# Editing a helical minibinder against a LysR family regulator

The target is a LysR family transcriptional regulator from Actinomycetes, possibly just one domain of it: MNERELRTFVAIVEAGRMDRAATTLGYSQPAVSYQIKCLEQELGTRLFLRHPDGTELTKDGAMVLPAARAVLTLLDGIKEVATRDIRDPVGLRVSG

The starting design is an 88-residue minibinder: MEEEEEEEEEEEEEEEEEEEEEERRKRMFRKFEQWFEEEGPAAREYFEYVEQHGGGDGEEDVEAIKEALISFVLKFFVIFVKAMLKAN

Predicted starting complex, target first:
């Protein structure tokens, strides 16, 4: 399980449809579907139900969503440190 | 007598292992919640500390710690979510 799968999960929720999320993320729809399948297998539950009108979040998916968003925010923070100039490692520090 | 003592020692070891696992699990959940609330600052302070006290190749040390931290967060997420779903 990786960060990309979590980002795809959240993007589908925000778009309401897998095809729209795929377009937004720059992936094919089969790639998006595979990423979600992998995430569901890792968690041992379904996160989405598929309907003719689009994609619906399951009860378990609704419980996972806040945790997924929190993790992604945390990972973004970690990555920001890694993308800063090494000469100024405290560029992300809280001091002014 | 010796057999009874061995059984008691084995039971004590199992109880200690269960208590250690439970404490480790609680600590992991507490750390995840703290990270969720404190997300950016804690990571930045940790990297600052490592860079100032790491010595040698600071860039390589930061990248290795970053990779380990990301991997840990993702594994911790899976454990946390599975525990949350199981509780329901």
């Amino acid at each position: 399980m990786n960060e990309r799968e979590l980002r795809t999960f959240v993007a589908i929720v925000e778009a309401g449809r897998m095809d729209r999320a795929a377009t937004t993320l720059g992936y094919s729809q089969p790639a998006v579907s595979y990423q979600i399948k992998c995430l569901e297998q890792e968690l041992g539950t379904r996160l989405f139900l598929r309907h003719p009108d689009g994609t619906e979040l399951t009860k378990d998916g609704a419980m996972v969503l806040p945790a997924a968003r929190a993790v992604l925010t945390l990972l973004d923070g970690i990555k920001e440190v890694a993308t800063r100039d090494i000469r100024d490692p405290v560029g992300l520090r809280v001091s002014g | 007598m010796e057999e009874e003592e061995e059984e008691e020692e084995e039971e004590e070891e199992e109880e200690e292992e269960e208590e250690e696992e439970e404490e480790r699990r609680k600590r992991m959940f507490r750390k995840f919640e703290q990270w969720f609330e404190e997300e950016g600052p804690a990571a930045r302070e940790y990297f600052e500390y490592v860079e100032q006290h790491g010595g040698g190749d600071g860039e390589e040390d930061v990248e290795a710690i970053k990779e380990a931290l990301i991997s840990f967060v993702l594994k911790f997420f899976v454990i946390f979510v599975k525990a949350m779903l199981k509780a329901n």

The site is largely helical and nonpolar. The binder's second helix supplies most of the starting contacts, running from target A82 and I78, past L75, V71 and the N-terminal M1, to L43 and M63. Its first helix adds F32 against target V71 and F47 against target V81.

Every structure and outcome here comes from a model's prediction, not from an experiment. All edits are to the binder, and each variant is built on and compared with the incumbent, the best design so far.

## F47T/E59N

Would you expect F47T/E59N to improve, impair or maintain binding?

It likely maintains it. Binder F47, in the first helix, rests on target V81, whereas the smaller threonine only grazes target I78. Position 59, in the second helix, makes no lasting contact as either residue. The aromatic contact seems dispensable in this pose, and the incumbent stays.

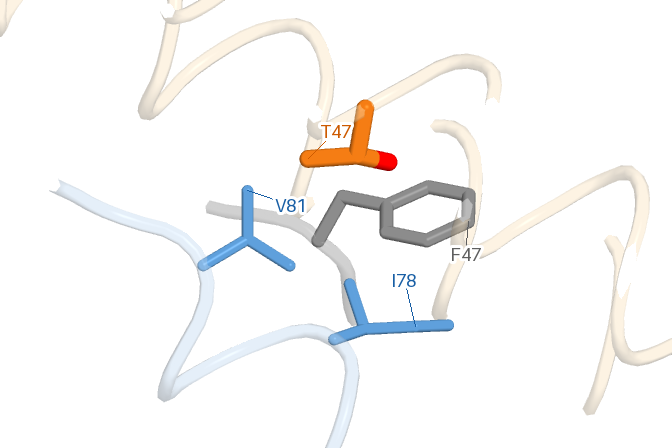
F47T near target I78 and V81, with the old binder laid onto the new pose, the old side chain gray, the new one orange and target residues blue. Each close-up shows one of several predicted models, with close polar atoms joined by dashes; only those that persist from model to model count as bonds in the text.

## F36L

Is the design a worse binder than the incumbent after F36L?

No, it is predicted to bind about the same. Binder F36, in the first helix, has no stable hold on the target. Leucine reaches target L74, but binder K66 loses touch with target I78. The gain and loss may cancel, and the edit is not kept.

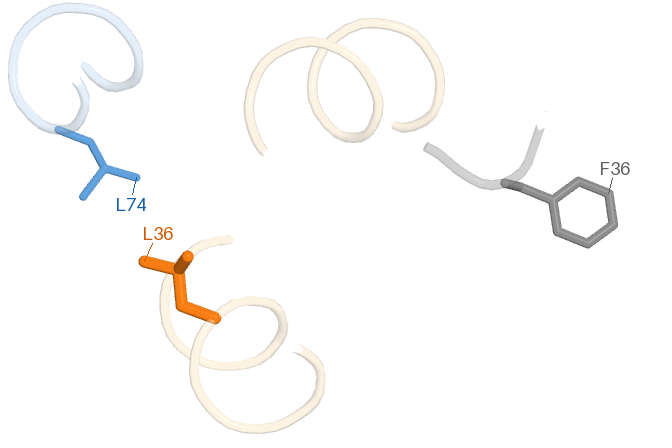
F36L beside target L74, with the old binder overlaid on the new pose.

## L74E

Is binding gained or reduced with L74E?

Reduced, by prediction. Binder L74, in the second helix, nestles against target M1, N2 and L75. With glutamate, the model finds no reliable placement for the binder. A plausible reason is that a carboxylate is costly to pull out of water and set between methionine and leucine. The incumbent keeps L74.

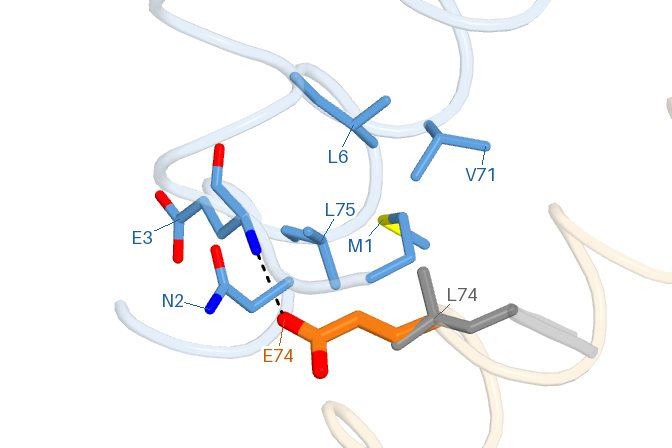
L74E with target M1, N2, E3, L6, V71 and L75.

## L74E/F80S

Is the L74E/F80S variant predicted to bind the target more strongly?

No, it appears to bind more weakly, and its pose is uncertain. Binder L74 is again replaced where it meets target M1, N2 and L75, while binder F80, farther along the helix, has no regular partner to lose. L74E is unfavorable alone, so all we learn of F80S is that it does not rescue it. Both edits are dropped.

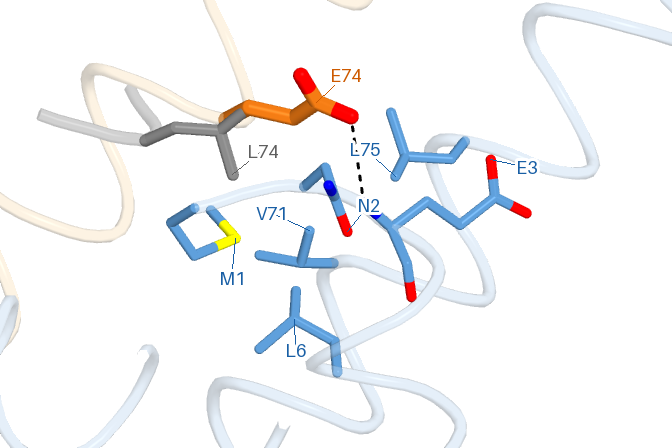
L74E in the double variant, among target M1, N2, E3, L6, V71 and L75.

## L69M

Does L69M improve, impair or maintain binding?

It probably maintains it. Leucine and methionine at this second-helix position both lie against target I78. They are nonpolar and similar in size, so either can presumably cover the isoleucine. The incumbent is unchanged.

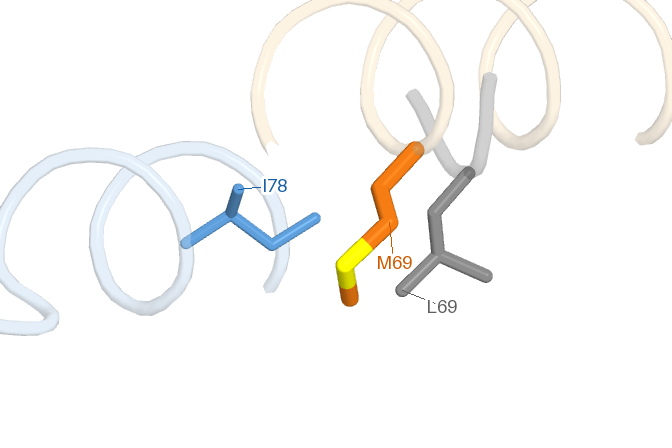
L69M next to target I78.

## W35F

Does W35F leave a worse binder than the incumbent?

No, computed binding is about level. Binder W35, in the first helix, only brushes target L74, and the smaller phenylalanine makes no consistent contact. So marginal a touch seems to contribute little. The edit is set aside.

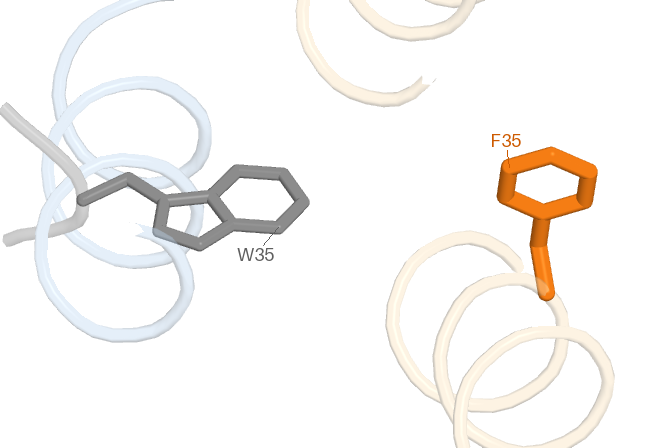
W35F, with the old binder laid onto the new pose and no target residue near enough to draw.

## F36E/F77L

With F36E/F77L, is binding gained or reduced?

It is predicted to be reduced, and no dependable pose emerges. Binder F77, in the second helix, spans target M1, L6, A67, A68 and V71, and leucine may be too small to fill that hollow. F36E also replaces a ring with a charge, which could disturb the binder even though F36 has no steady target contact. Neither edit is tested alone, so the blame cannot be assigned, and neither is kept.

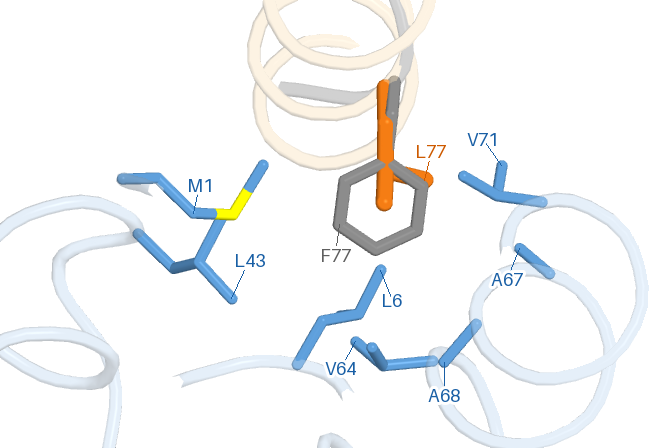
F77L surrounded by target M1, L6, L43, V64, A67, A68 and V71.

## F36Y/E51P

Is F36Y/E51P predicted to bind more strongly?

No, it appears comparable. Neither aromatic residue at binder position 36 settles on the target, and proline removes the faint touch between binder E51 and target P89. Proline tends to disrupt helices, and the pose does shift, but little contact is at stake at these two first-helix positions. The incumbent stands.

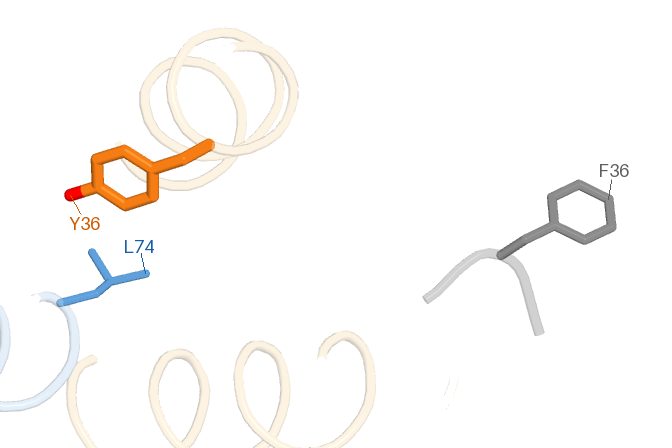
F36Y near target L74, with the old binder superimposed on the new pose.

## E39V/G40R

What is your estimate for E39V/G40R: is binding improved, impaired or maintained?

Likely improved. Neither first-helix position has a steady target contact beforehand. Afterward binder V39 still has none, R40 just grazes target L74, and binder V62, in the second helix, gains contact with target A82.

These small changes do not clearly explain the gain. Replacing glycine may steady the helix, or removing a negative charge may help, but the edits cannot be separated. Both carry forward in the new incumbent.

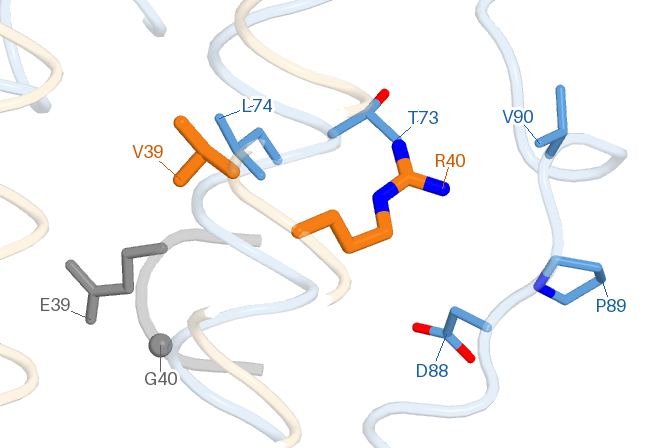
G40R and E39V with target T73, L74, D88, P89 and V90, the old binder laid onto the new pose.

## M84V

After M84V, is the design a worse binder than the incumbent?

No, it is expected to bind much the same. Binder M84, late in the second helix, leans on target M63, which the shorter valine does not reach. Binder L85 also loses target M63 and V64, and binder V62 loses target A82. However, binder F29 picks up target M63, and binder E22 forms a salt bridge with target K59. The new contacts may offset the lost ones, and M84 stays.

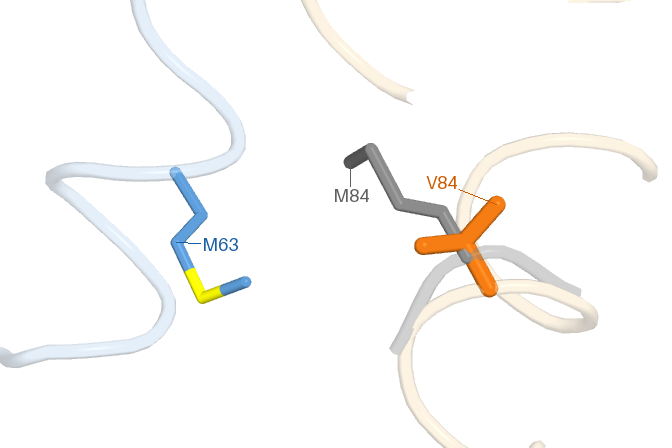
M84V beside target M63.

## L74F

Does L74F gain or reduce binding?

It reduces predicted binding and leaves the pose in doubt. In the incumbent, binder L74 fits against target M1, N2, E3 and L75. Phenylalanine is nonpolar too, but larger and flat. Taken with L74E, this suggests that the spot needs leucine's size and shape as well as its nonpolar character. The edit is rejected.

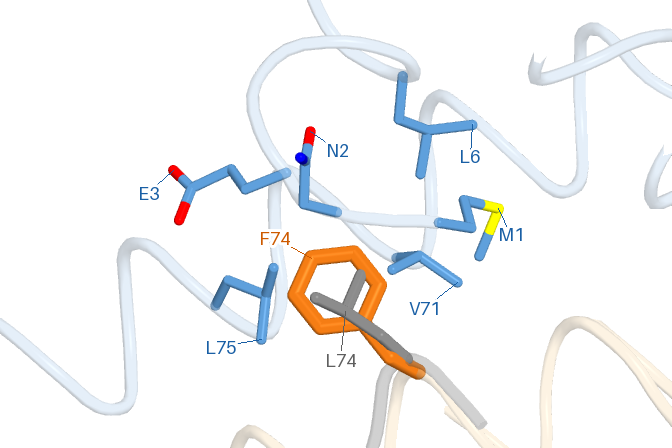
L74F among target M1, N2, E3, L6, V71 and L75.

## N88S

Is the N88S variant predicted to hold the target more strongly?

No, it looks comparable. The binder's last residue lies beyond the second helix and touches target M63 as either asparagine or serine. This edge position apparently accepts either small polar side chain. The incumbent remains.

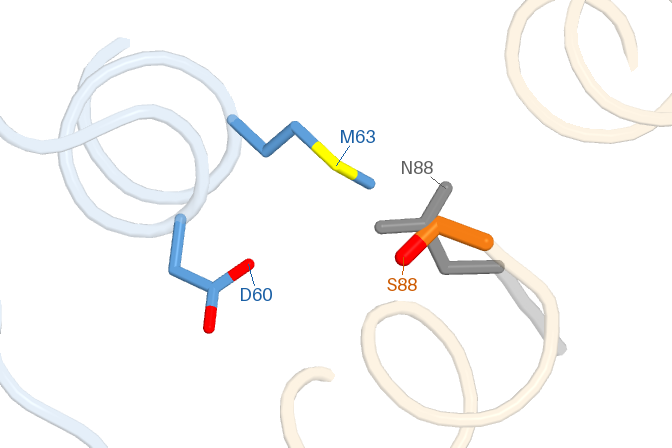
N88S with target D60 and M63.

## E51R

Should E51R improve, impair or maintain binding?

It likely improves it. Binder E51 has no lasting contact in the incumbent. Arginine hydrogen-bonds to the backbone of target A82 and lies along target R84. The pose shifts, bringing in more of the first helix: binder R40 forms a salt bridge with target E80 and rests on target V81, while binder F36 meets target G77. Binder K66 loses target I78.

A82 ends a target helix, where exposed backbone carbonyls suit a long, positive hydrogen-bond donor. That may anchor the new pose despite the like charge of target R84. E51R joins the incumbent.

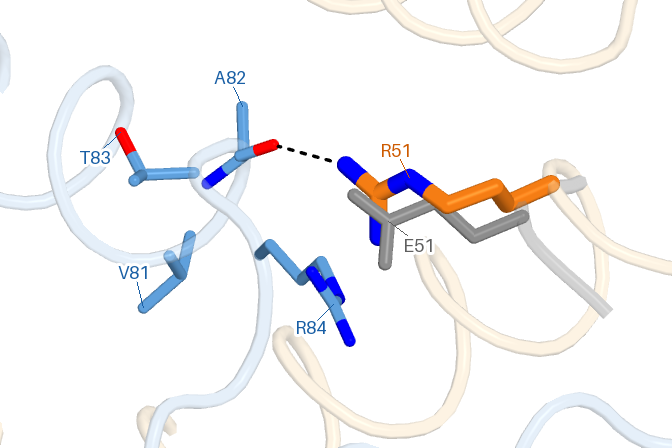
E51R with target V81, A82, T83 and R84.

## Q52E

Is the Q52E variant a worse binder than the incumbent?

No, modelled binding is about equal. Binder Q52, in the first helix, skims target L92, and glutamate makes no stable contact. Binder V81 gains target V64, while the charge of binder R51 comes close to that of target R84. These changes appear to be minor or to balance out, and Q52 is retained.

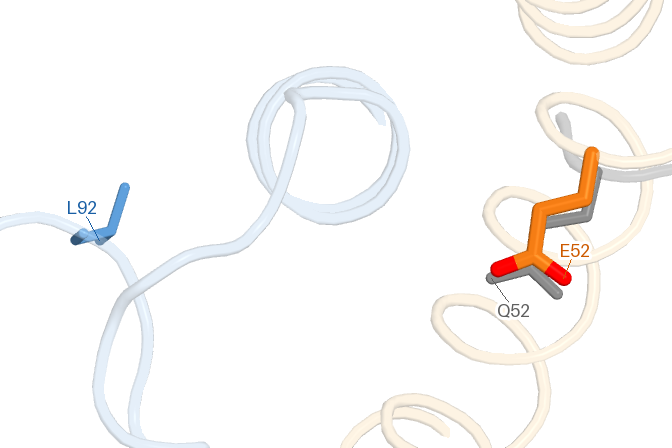
Q52E near target L92.

## R51V

Is binding gained or reduced by R51V?

It is greatly reduced in the prediction. Valine's side chain cannot donate arginine's hydrogen bond to the backbone of target A82, and it sits against target D85 and L92 instead of R84. The pose shifts, binder R40 loses target E80 and V81, and binder F36 loses target G77.

The contacts that arrive with R51 thus leave with it, supporting the idea that it holds the first helix in place. The incumbent keeps arginine.

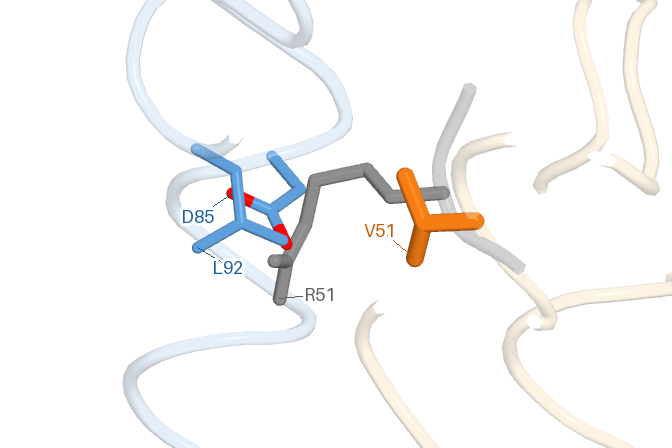
R51V with target D85 and L92, the old binder overlaid on the new pose.

## F36L with E39V/G40R/E51R in place

Is this F36L variant predicted to bind more strongly than the incumbent?

Yes, it appears to bind far more strongly. Binder F36 now touches target L74 and G77, whereas leucine settles among target A70, V71 and L74. Binder F32 gains target A67 and V71, and binder V39 reaches target L74. In exchange, binder A43 loses target V81, binder V73 loses target V71, and the salt bridge from binder R44 to target E80 goes.

The same edit makes little difference in the starting design. With the first helix now engaged, a smaller, branched side chain may let it and its neighbors seat better on the target helix. A neutral edit can be worth retesting once the pose changes. This variant becomes the incumbent.

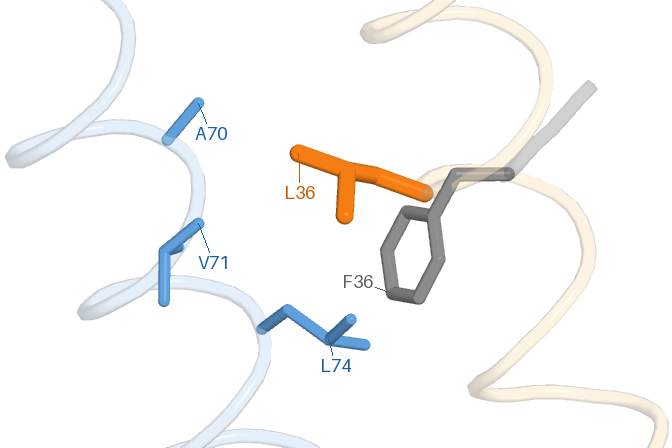
F36L against target A70, V71 and L74, with the old binder laid onto the new pose.

## The best design

The best design carries F36L/E39V/G40R/E51R. It is predicted to bind far better than the start, and its interface is modelled with confidence.

Its sequence is: MEEEEEEEEEEEEEEEEEEEEEERRKRMFRKFEQWLEEVRPAAREYFEYVRQHGGGDGEEDVEAIKEALISFVLKFFVIFVKAMLKAN

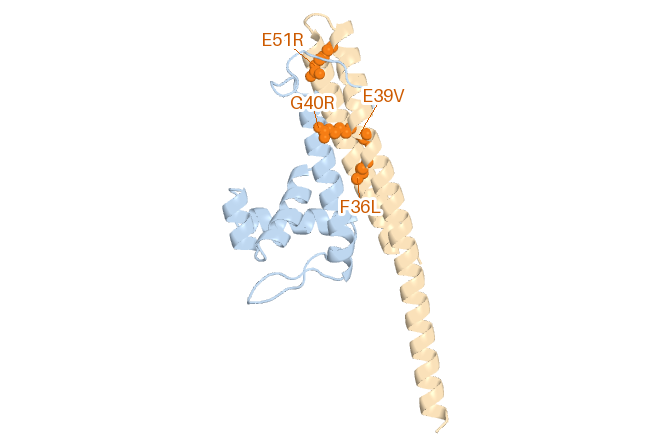
The whole final complex, with the target pale blue, the binder pale orange and side chains that differ from the start as orange spheres.

## What this target wants

The predictions favor two binder helices with nonpolar faces laid along the target helix from M63 to A82. On the second helix, they favor leucine at binder position 74, against the target's N-terminus and L75. Binder F77 fills the hollow around target M1, L6, A67 and V71 and seems worth keeping, though it is never edited alone. Binder I70, V73, V78, V81 and L85 extend this face, and binder K82 hydrogen-bonds to the backbone of target E42, all untested by edits.

On the first helix, the predictions favor arginine at position 51, reaching the backbone of target A82, and the V39/R40 pair, with R40 bridging to target E80. With those present, they strongly favor leucine over phenylalanine at position 36, against target A70, V71 and L74.

They disfavor glutamate or phenylalanine at binder position 74, valine in place of R51, and the F36E/F77L combination. The edits tried at binder positions 35, 47, 52, 59, 69, 84 and 88 barely change predicted binding, although that tolerance may depend on the pose.